Mutating a minibinder against a DUF3850 domain-containing protein

Target, a DUF3850 domain-containing protein: MTYQYTAPHASVVLPTPSTHELKVWPACFAAVETGAKPFDVRENDRHFSVGDVLLMREYEPESEQYSGRTTTRWISYILNGGAFGVAAGWCILGFSELPPLPPGINDTRLW

Starting binder, 89 residues: SEEEEILVTKKQHLMYIINVVKIMAEILGQEKARKKAEELLERAANATSNEQLREIKKELLELIKKLKKVRSTRPLRYFEGVIEGILAN

The predicted pose of the binder on its target:
């Protein structure tokens, strides 16, 4: 189901975001948590879209176990491969701790 | 009218926030909270007055607070502040 909304002078349609579960090695997980790593480089083997949710699960490859730690990010930007030294079929997912905000959501005159 | 357009915009912004809260409830495995968020979405879609929207905002704030007790995430804290600010006016 696609969630839709409309502002008085603009029409914005926000599709229902997909949630993508990602295994994240402990060092990368720590870097994401601190904000040092606000991106992920990954094979584009799913249909990633801006606004989608990344559910990152800390995963230790040596023990093949999840630690139980998770963190959540929202895709804010996608660089598709085939340019800038990024191979075709790969992508760079830029992400943030907040979802993309519709225009005017912070305008208290509209509340 | 301008008042009708403003109400539609208020409903749409509120429904956006409710949907984010619903997604957070789903991620956190909180099925009761997810169902409450769905109820709030339906009520917001059908609202015809600012008073109805204000009641929905109050219930949404309580839902956000409950979810924060499970895990205090940045989206929950951010939208808690937004709703509190709106209700204070």
């Amino acid at each position: 189901m696609t969630y839709q909304y409309t502002a008085p002078h603009a029409s914005v349609v926000l599709p229902t975001p997909s949630t993508h579960e990602l295994k994240v090695w402990p060092a990368c997980f720590a870097a994401v948590e601190t904000g040092a790593k606000p991106f992920d480089v990954r094979e584009n083997d799913r249909h990633f879209s801006v606004g989608d949710v990344l559910l990152m699960r800390e995963y230790e490859p040596e023990s093949e176990q999840y630690s139980g730690r998770t963190t959540t990010r929202w895709i804010s930007y996608i660089l598709n491969g085939g340019a800038f030294g990024v191979a075709a079929g790969w992508c760079i997912l830029g992400f943030s701790e907040l979802p993309p905000l519709p225009p005017g959501i912070n305008d208290t005159r509209l509340w | 009218s301008e008042e009708e357009e403003i109400l539609v915009t208020k409903k749409q912004h509120l429904m956006y926030i409710i949907n984010v809260v619903k997604i957070m409830a789903e991620i956190l495995g909180q099925e009761k909270a997810r169902k409450k968020a769905e109820e709030l979405l339906e009520r917001a879609a059908n609202a015809t007055s600012n008073e109805q929207l204000r009641e929905i905002k109050k219930e949404l704030l309580e839902l956000i607070k409950k979810l924060k007790k499970v895990r205090s995430t940045r989206p929950l804290r951010y939208f808690e502040g937004v709703i509190e600010g709106i209700l204070a006016n």

The site is largely a proline-rich target loop running from E97 to N106, followed by L110 and W111, with a neighbouring strand surface that includes V53, L55, T72 and W74. The binder meets it mainly with helices 1 and 4. All structures and outcomes here are computed, not measured. Each candidate is made by mutating the current lead, the best binder so far.

1. Q: Is the candidate with I to N at position 27 worse at binding than the current lead? A: No, it is predicted to be equivalent, and the lead stays. In helix 1, isoleucine only grazes target V53 and T72. Asparagine rests against target L55 and hydrogen-bonds to T72, suggesting that this edge can accommodate a polar group.

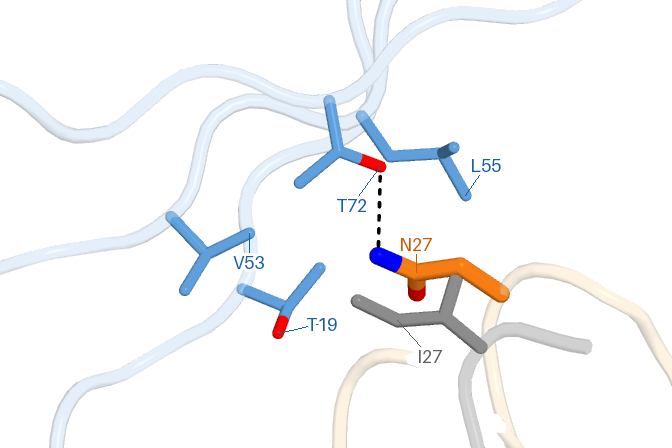
I to N at position 27, with the old side chain gray, the new one orange, and target T19, V53, L55 and T72 blue. Throughout, dashed lines are the polar contacts of just the one model drawn; a bond that most other predictions lack is treated as absent in the text.

2. Q: Does I to M at position 86 make a better binder than the current lead? A: Yes, it is predicted to bind better and becomes the lead. Both side chains reach from helix 4 to target W111. Methionine is longer and unbranched, so it may fit the broad indole ring more easily. Elsewhere, binder H13 gains a hydrogen bond to the backbone of target P103.

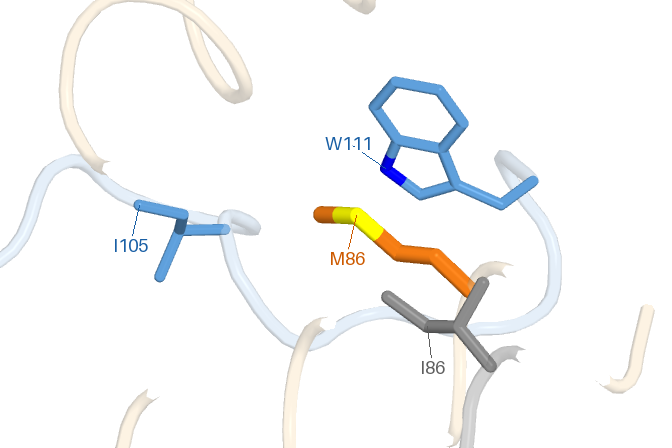
I to M at position 86, beside target I105 and W111.

3. Q: Imagine the current lead with R to T at position 71 and R to A at position 74. How would its affinity compare? A: Predicted affinity is higher, and both mutations are kept. In a binder loop, R71 hydrogen-bonds to target T70, whereas threonine makes no lasting contact. In helix 4, alanine still touches target E97 but gives up arginine's salt bridge to it and contact with L98. These losses do not explain the gain. New packing of binder P75 on target W74 and binder V82 on target W111 may contribute, but neither mutation can be credited alone.

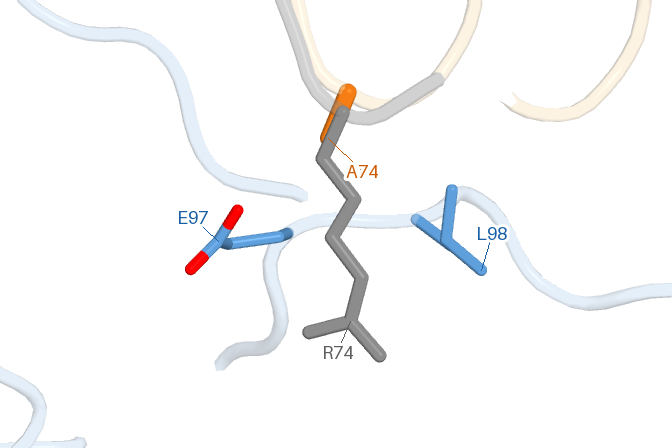
R to A at position 74, beside target E97 and L98.

4. Q: Would M to L at position 86 weaken or strengthen binding? A: Weaken it, by prediction, so methionine stays. Leucine keeps the contact with target W111 and adds T108, but the binder shifts on the target. Its branched shape may fit the ring less comfortably.

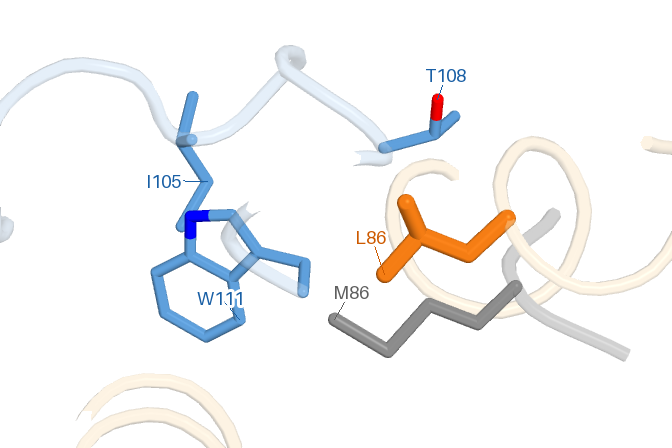
M to L at position 86, beside target I105, T108 and W111.

5. Q: Is the candidate with P to V at position 75 worse than the current lead? A: No, its modelled binding is equivalent, and proline stays. Both helix 4 residues lie against target L98 and P99, though valine loses target W74. A compact nonpolar side chain seems sufficient here.

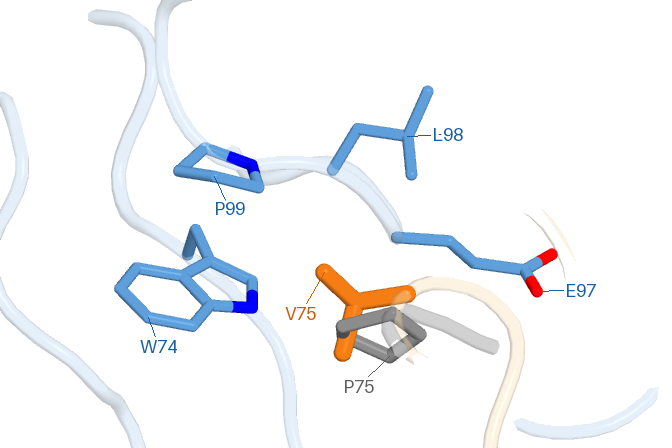
P to V at position 75, beside target W74, E97, L98 and P99.

6. Q: Does I to L at position 6 give a better binder? A: No, the two are predicted to be on par, so the lead is unchanged. Near the start of helix 1, isoleucine only brushes target L110. Leucine meets it more fully, but binder M15 and A45 lose contact with target Y5, perhaps offsetting any benefit.

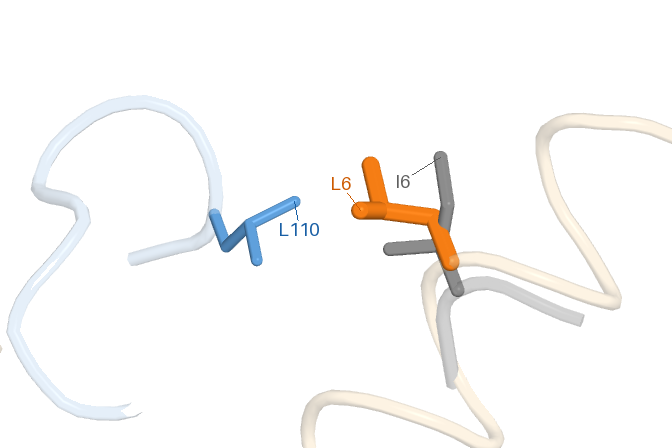
I to L at position 6, beside target L110.

7. Q: Suppose the current lead takes H to Y at position 13 and N to F at position 19. How would affinity compare? A: It is predicted to be far lower, and neither is kept. In helix 1, H13 and N19 hydrogen-bond to the target backbone at P103 and P15, respectively. Tyrosine instead leans on target I105 and L110, phenylalanine on T16 and P17, and the binder moves. Lost bonds or added bulk at either position could be responsible.

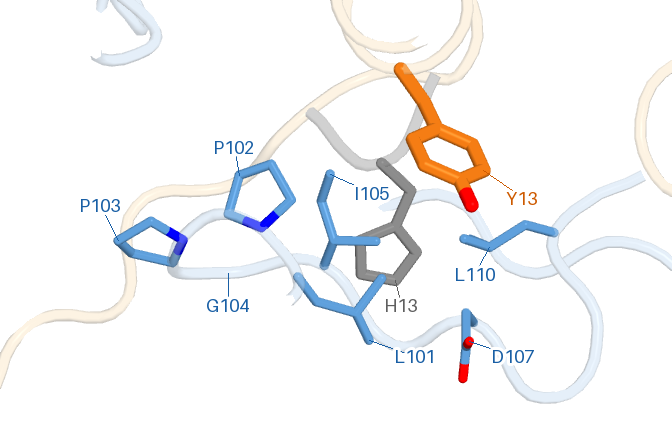
H to Y at position 13, beside target P103, G104, I105 and L110.

8. Q: Would E to V at position 42 make binding weaker or stronger? A: Probably neither; the predictions are roughly equal, and glutamate stays. Either residue in helix 2 only skims target Y5, so its chemistry probably matters little to the interface.

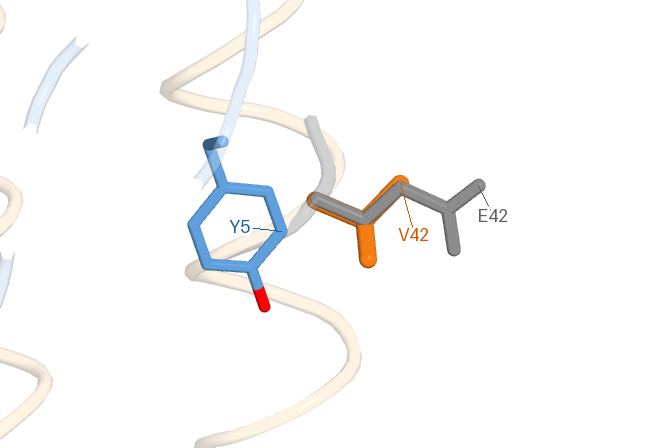
E to V at position 42, beside target Y5.

9. Q: Is the candidate with V to E at position 20 and I to T at position 27 worse than the current lead? A: Yes, it is predicted to bind far worse and is dropped. Glutamate in helix 1 keeps valine's contact with target P99 but brings a charge to a nonpolar surface, a likely cost. Threonine scarcely reaches target V53 and L55, where isoleucine rests in this lead. The two effects cannot be separated.

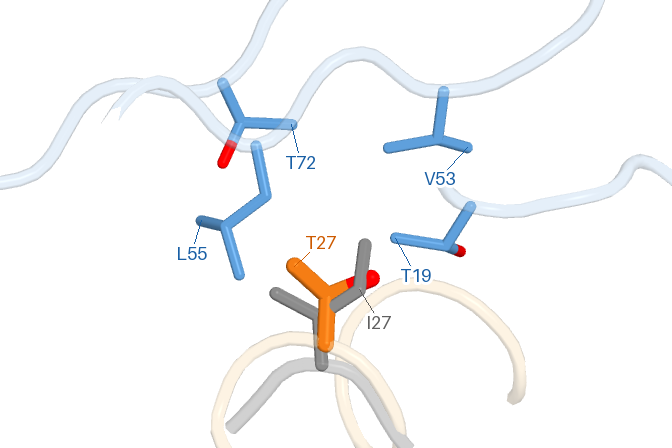
I to T at position 27, beside target T19, V53, L55 and T72.

10. Q: Do A to S at position 74 and V to K at position 82 make a better binder? A: No, a poorer one by prediction, so the lead stands. Serine adds a hydrogen bond to target E97. Lysine, also in helix 4, trades valine's contact with target W111 for contact with I105 and a hydrogen bond to N106. The new bonds may not repay the lost packing and the cost of removing water from polar groups.

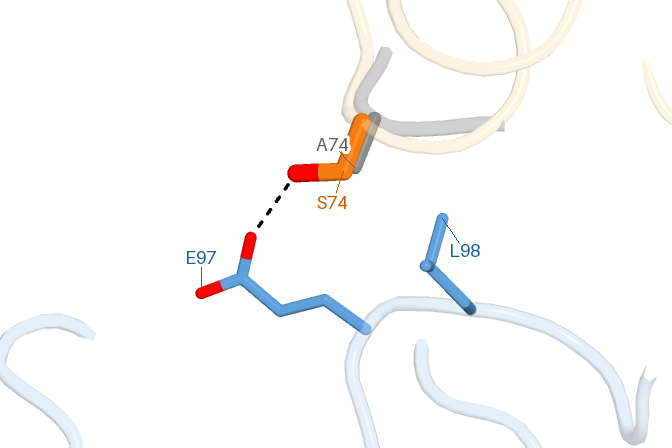
A to S at position 74, beside target E97 and L98.

11. Q: Imagine only I to S at position 27. How would affinity compare with the current lead? A: Computed affinity is lower, and isoleucine stays. Serine hydrogen-bonds to target T72 but gives up packing against V53 and L55. Asparagine in candidate 1 also bonds to T72 while reaching L55, so serine's shortness may matter more than its polarity.

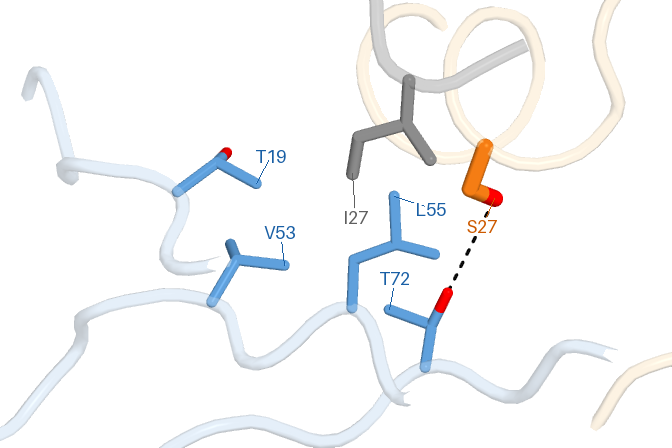
I to S at position 27, beside target T19, V53, L55 and T72.

12. Q: Would H to W at position 13 with I to F at position 23 bind more weakly or more strongly? A: Far more weakly, by prediction, and the pair is dropped. Tryptophan spreads across target P102 through I105 and L110 but loses histidine's bond to the P103 backbone. Phenylalanine, further along helix 1, keeps target P17 and adds V53 and W74. The extra contact may fail to offset the lost bond, or the larger rings may crowd the site.

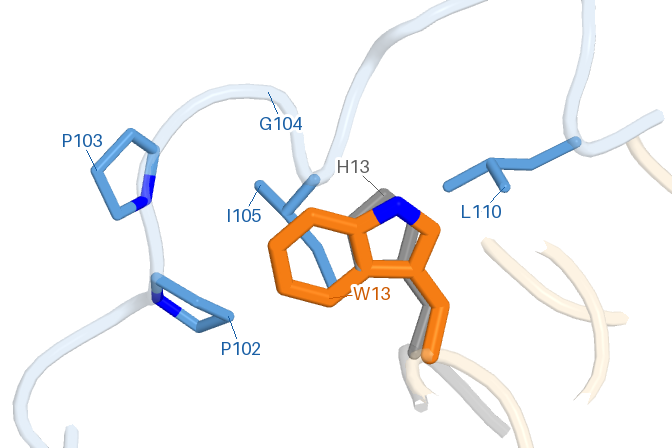
H to W at position 13, beside target P102, P103, G104, I105 and L110.

13. Q: Is the candidate with Y to F at position 16 worse than the current lead? A: No, it is predicted to bind better and becomes the lead. In helix 1, tyrosine touches target P15 and P102 and hydrogen-bonds to the P100 backbone. Phenylalanine sits among target P99, L101, P102 and I105. Removing the hydroxyl appears to let the ring settle into this nonpolar patch.

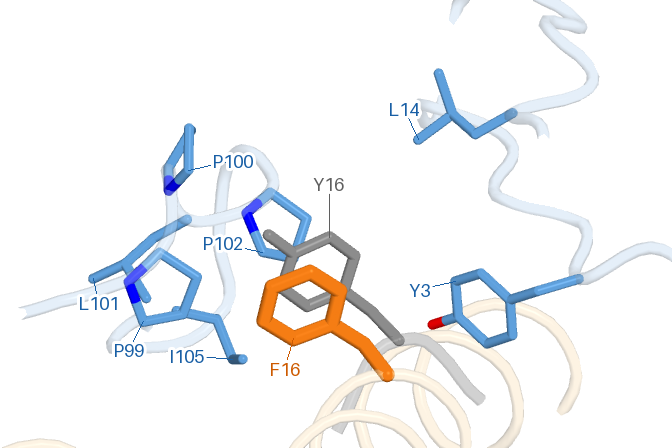
Y to F at position 16, beside target P99, P100, L101, P102 and I105.

14. Q: Does M to I at position 86 improve on the current lead? A: No, modelled binding is poorer, and methionine stays. Both residues touch target W111, and with isoleucine, binder K10, H13 and L14 also reach that ring. As in candidates 2 and 4, methionine's flexible fit seems to be the advantage.

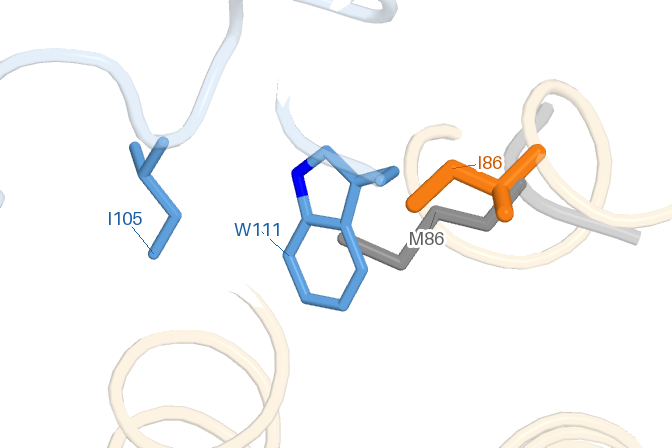
M to I at position 86, beside target I105 and W111.

15. Q: Picture the current lead with H to G at position 13 and E to W at position 38. How would affinity compare? A: It is expected to be lower, so neither is kept. Glycine loses histidine's packing and backbone bond along target P102 through I105, and may also loosen the helix. Position 38, in helix 2, makes no consistent target contact with either residue, so position 13 is the likelier cause, though it is not tested alone.

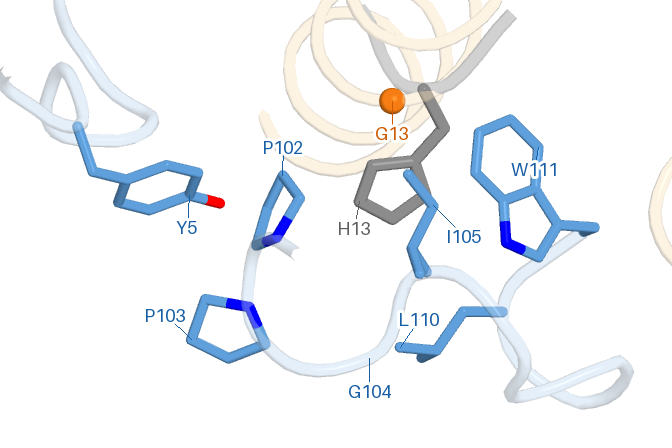
H to G at position 13, beside target P102, P103, G104, I105 and W111.

16. Q: Would N to E at position 19 weaken or strengthen binding? A: Probably neither; predicted binding is about equal, and asparagine stays. In this lead, asparagine only grazes target P17, and glutamate lightly brushes T16 and P17. The added charge can probably remain exposed to water.

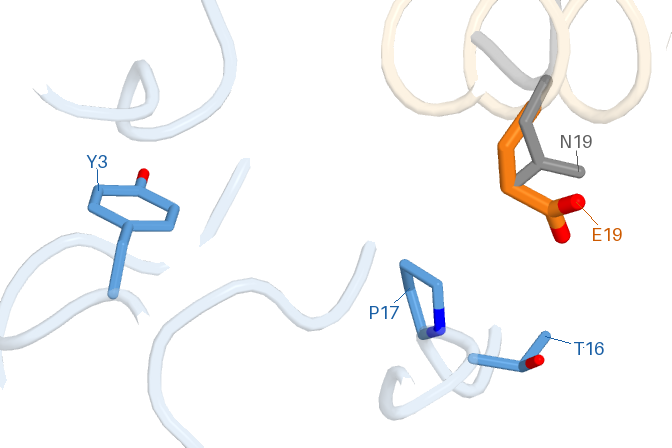
N to E at position 19, beside target Y3, T16 and P17.

The best design is candidate 13, which is predicted to bind far better than the start and has a confidently modelled interface. It carries Y to F at position 16, R to T at position 71, R to A at position 74 and I to M at position 86.

Final binder: SEEEEILVTKKQHLMFIINVVKIMAEILGQEKARKKAEELLERAANATSNEQLREIKKELLELIKKLKKVTSTAPLRYFEGVIEGMLAN

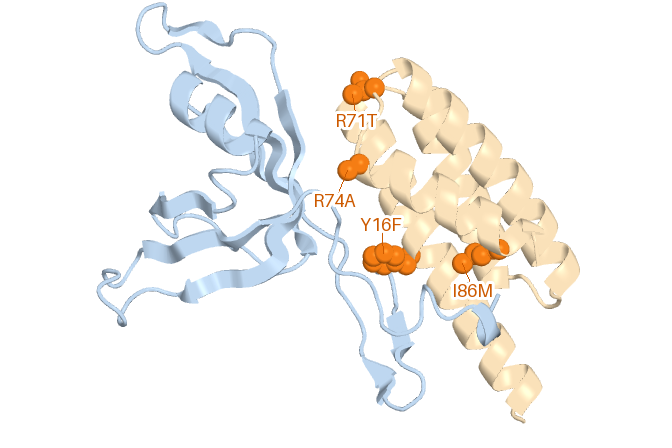
The whole final complex, with the target pale blue, the binder pale orange, and side chains that differ from the start as orange spheres.

The predictions favor a mostly nonpolar binder face with a few well-placed hydrogen bonds. On helix 1, that means phenylalanine at 16 against the target's proline-rich loop, histidine at 13 bonding to the target P103 backbone, and aliphatic residues at 17, 20 and 23 covering target I105, P99, W74 and P17. On helix 4, binder Y78 and F79 lie against target L101, with Y78 bonding to target N106, while valine at 82 and methionine at 86 meet target W111. Position 75 accepts proline or valine, and threonine at 71 with alanine at 74 is favored over the arginine pair.

The predictions disfavor isoleucine or leucine at 86 and serine at 27. With less certainty, because the mutations come in pairs, they also argue against replacing binder H13, placing aromatic rings at 19 or 23, and adding charge at 20 or 82. An extra contact or hydrogen bond does not by itself improve predicted binding to this target.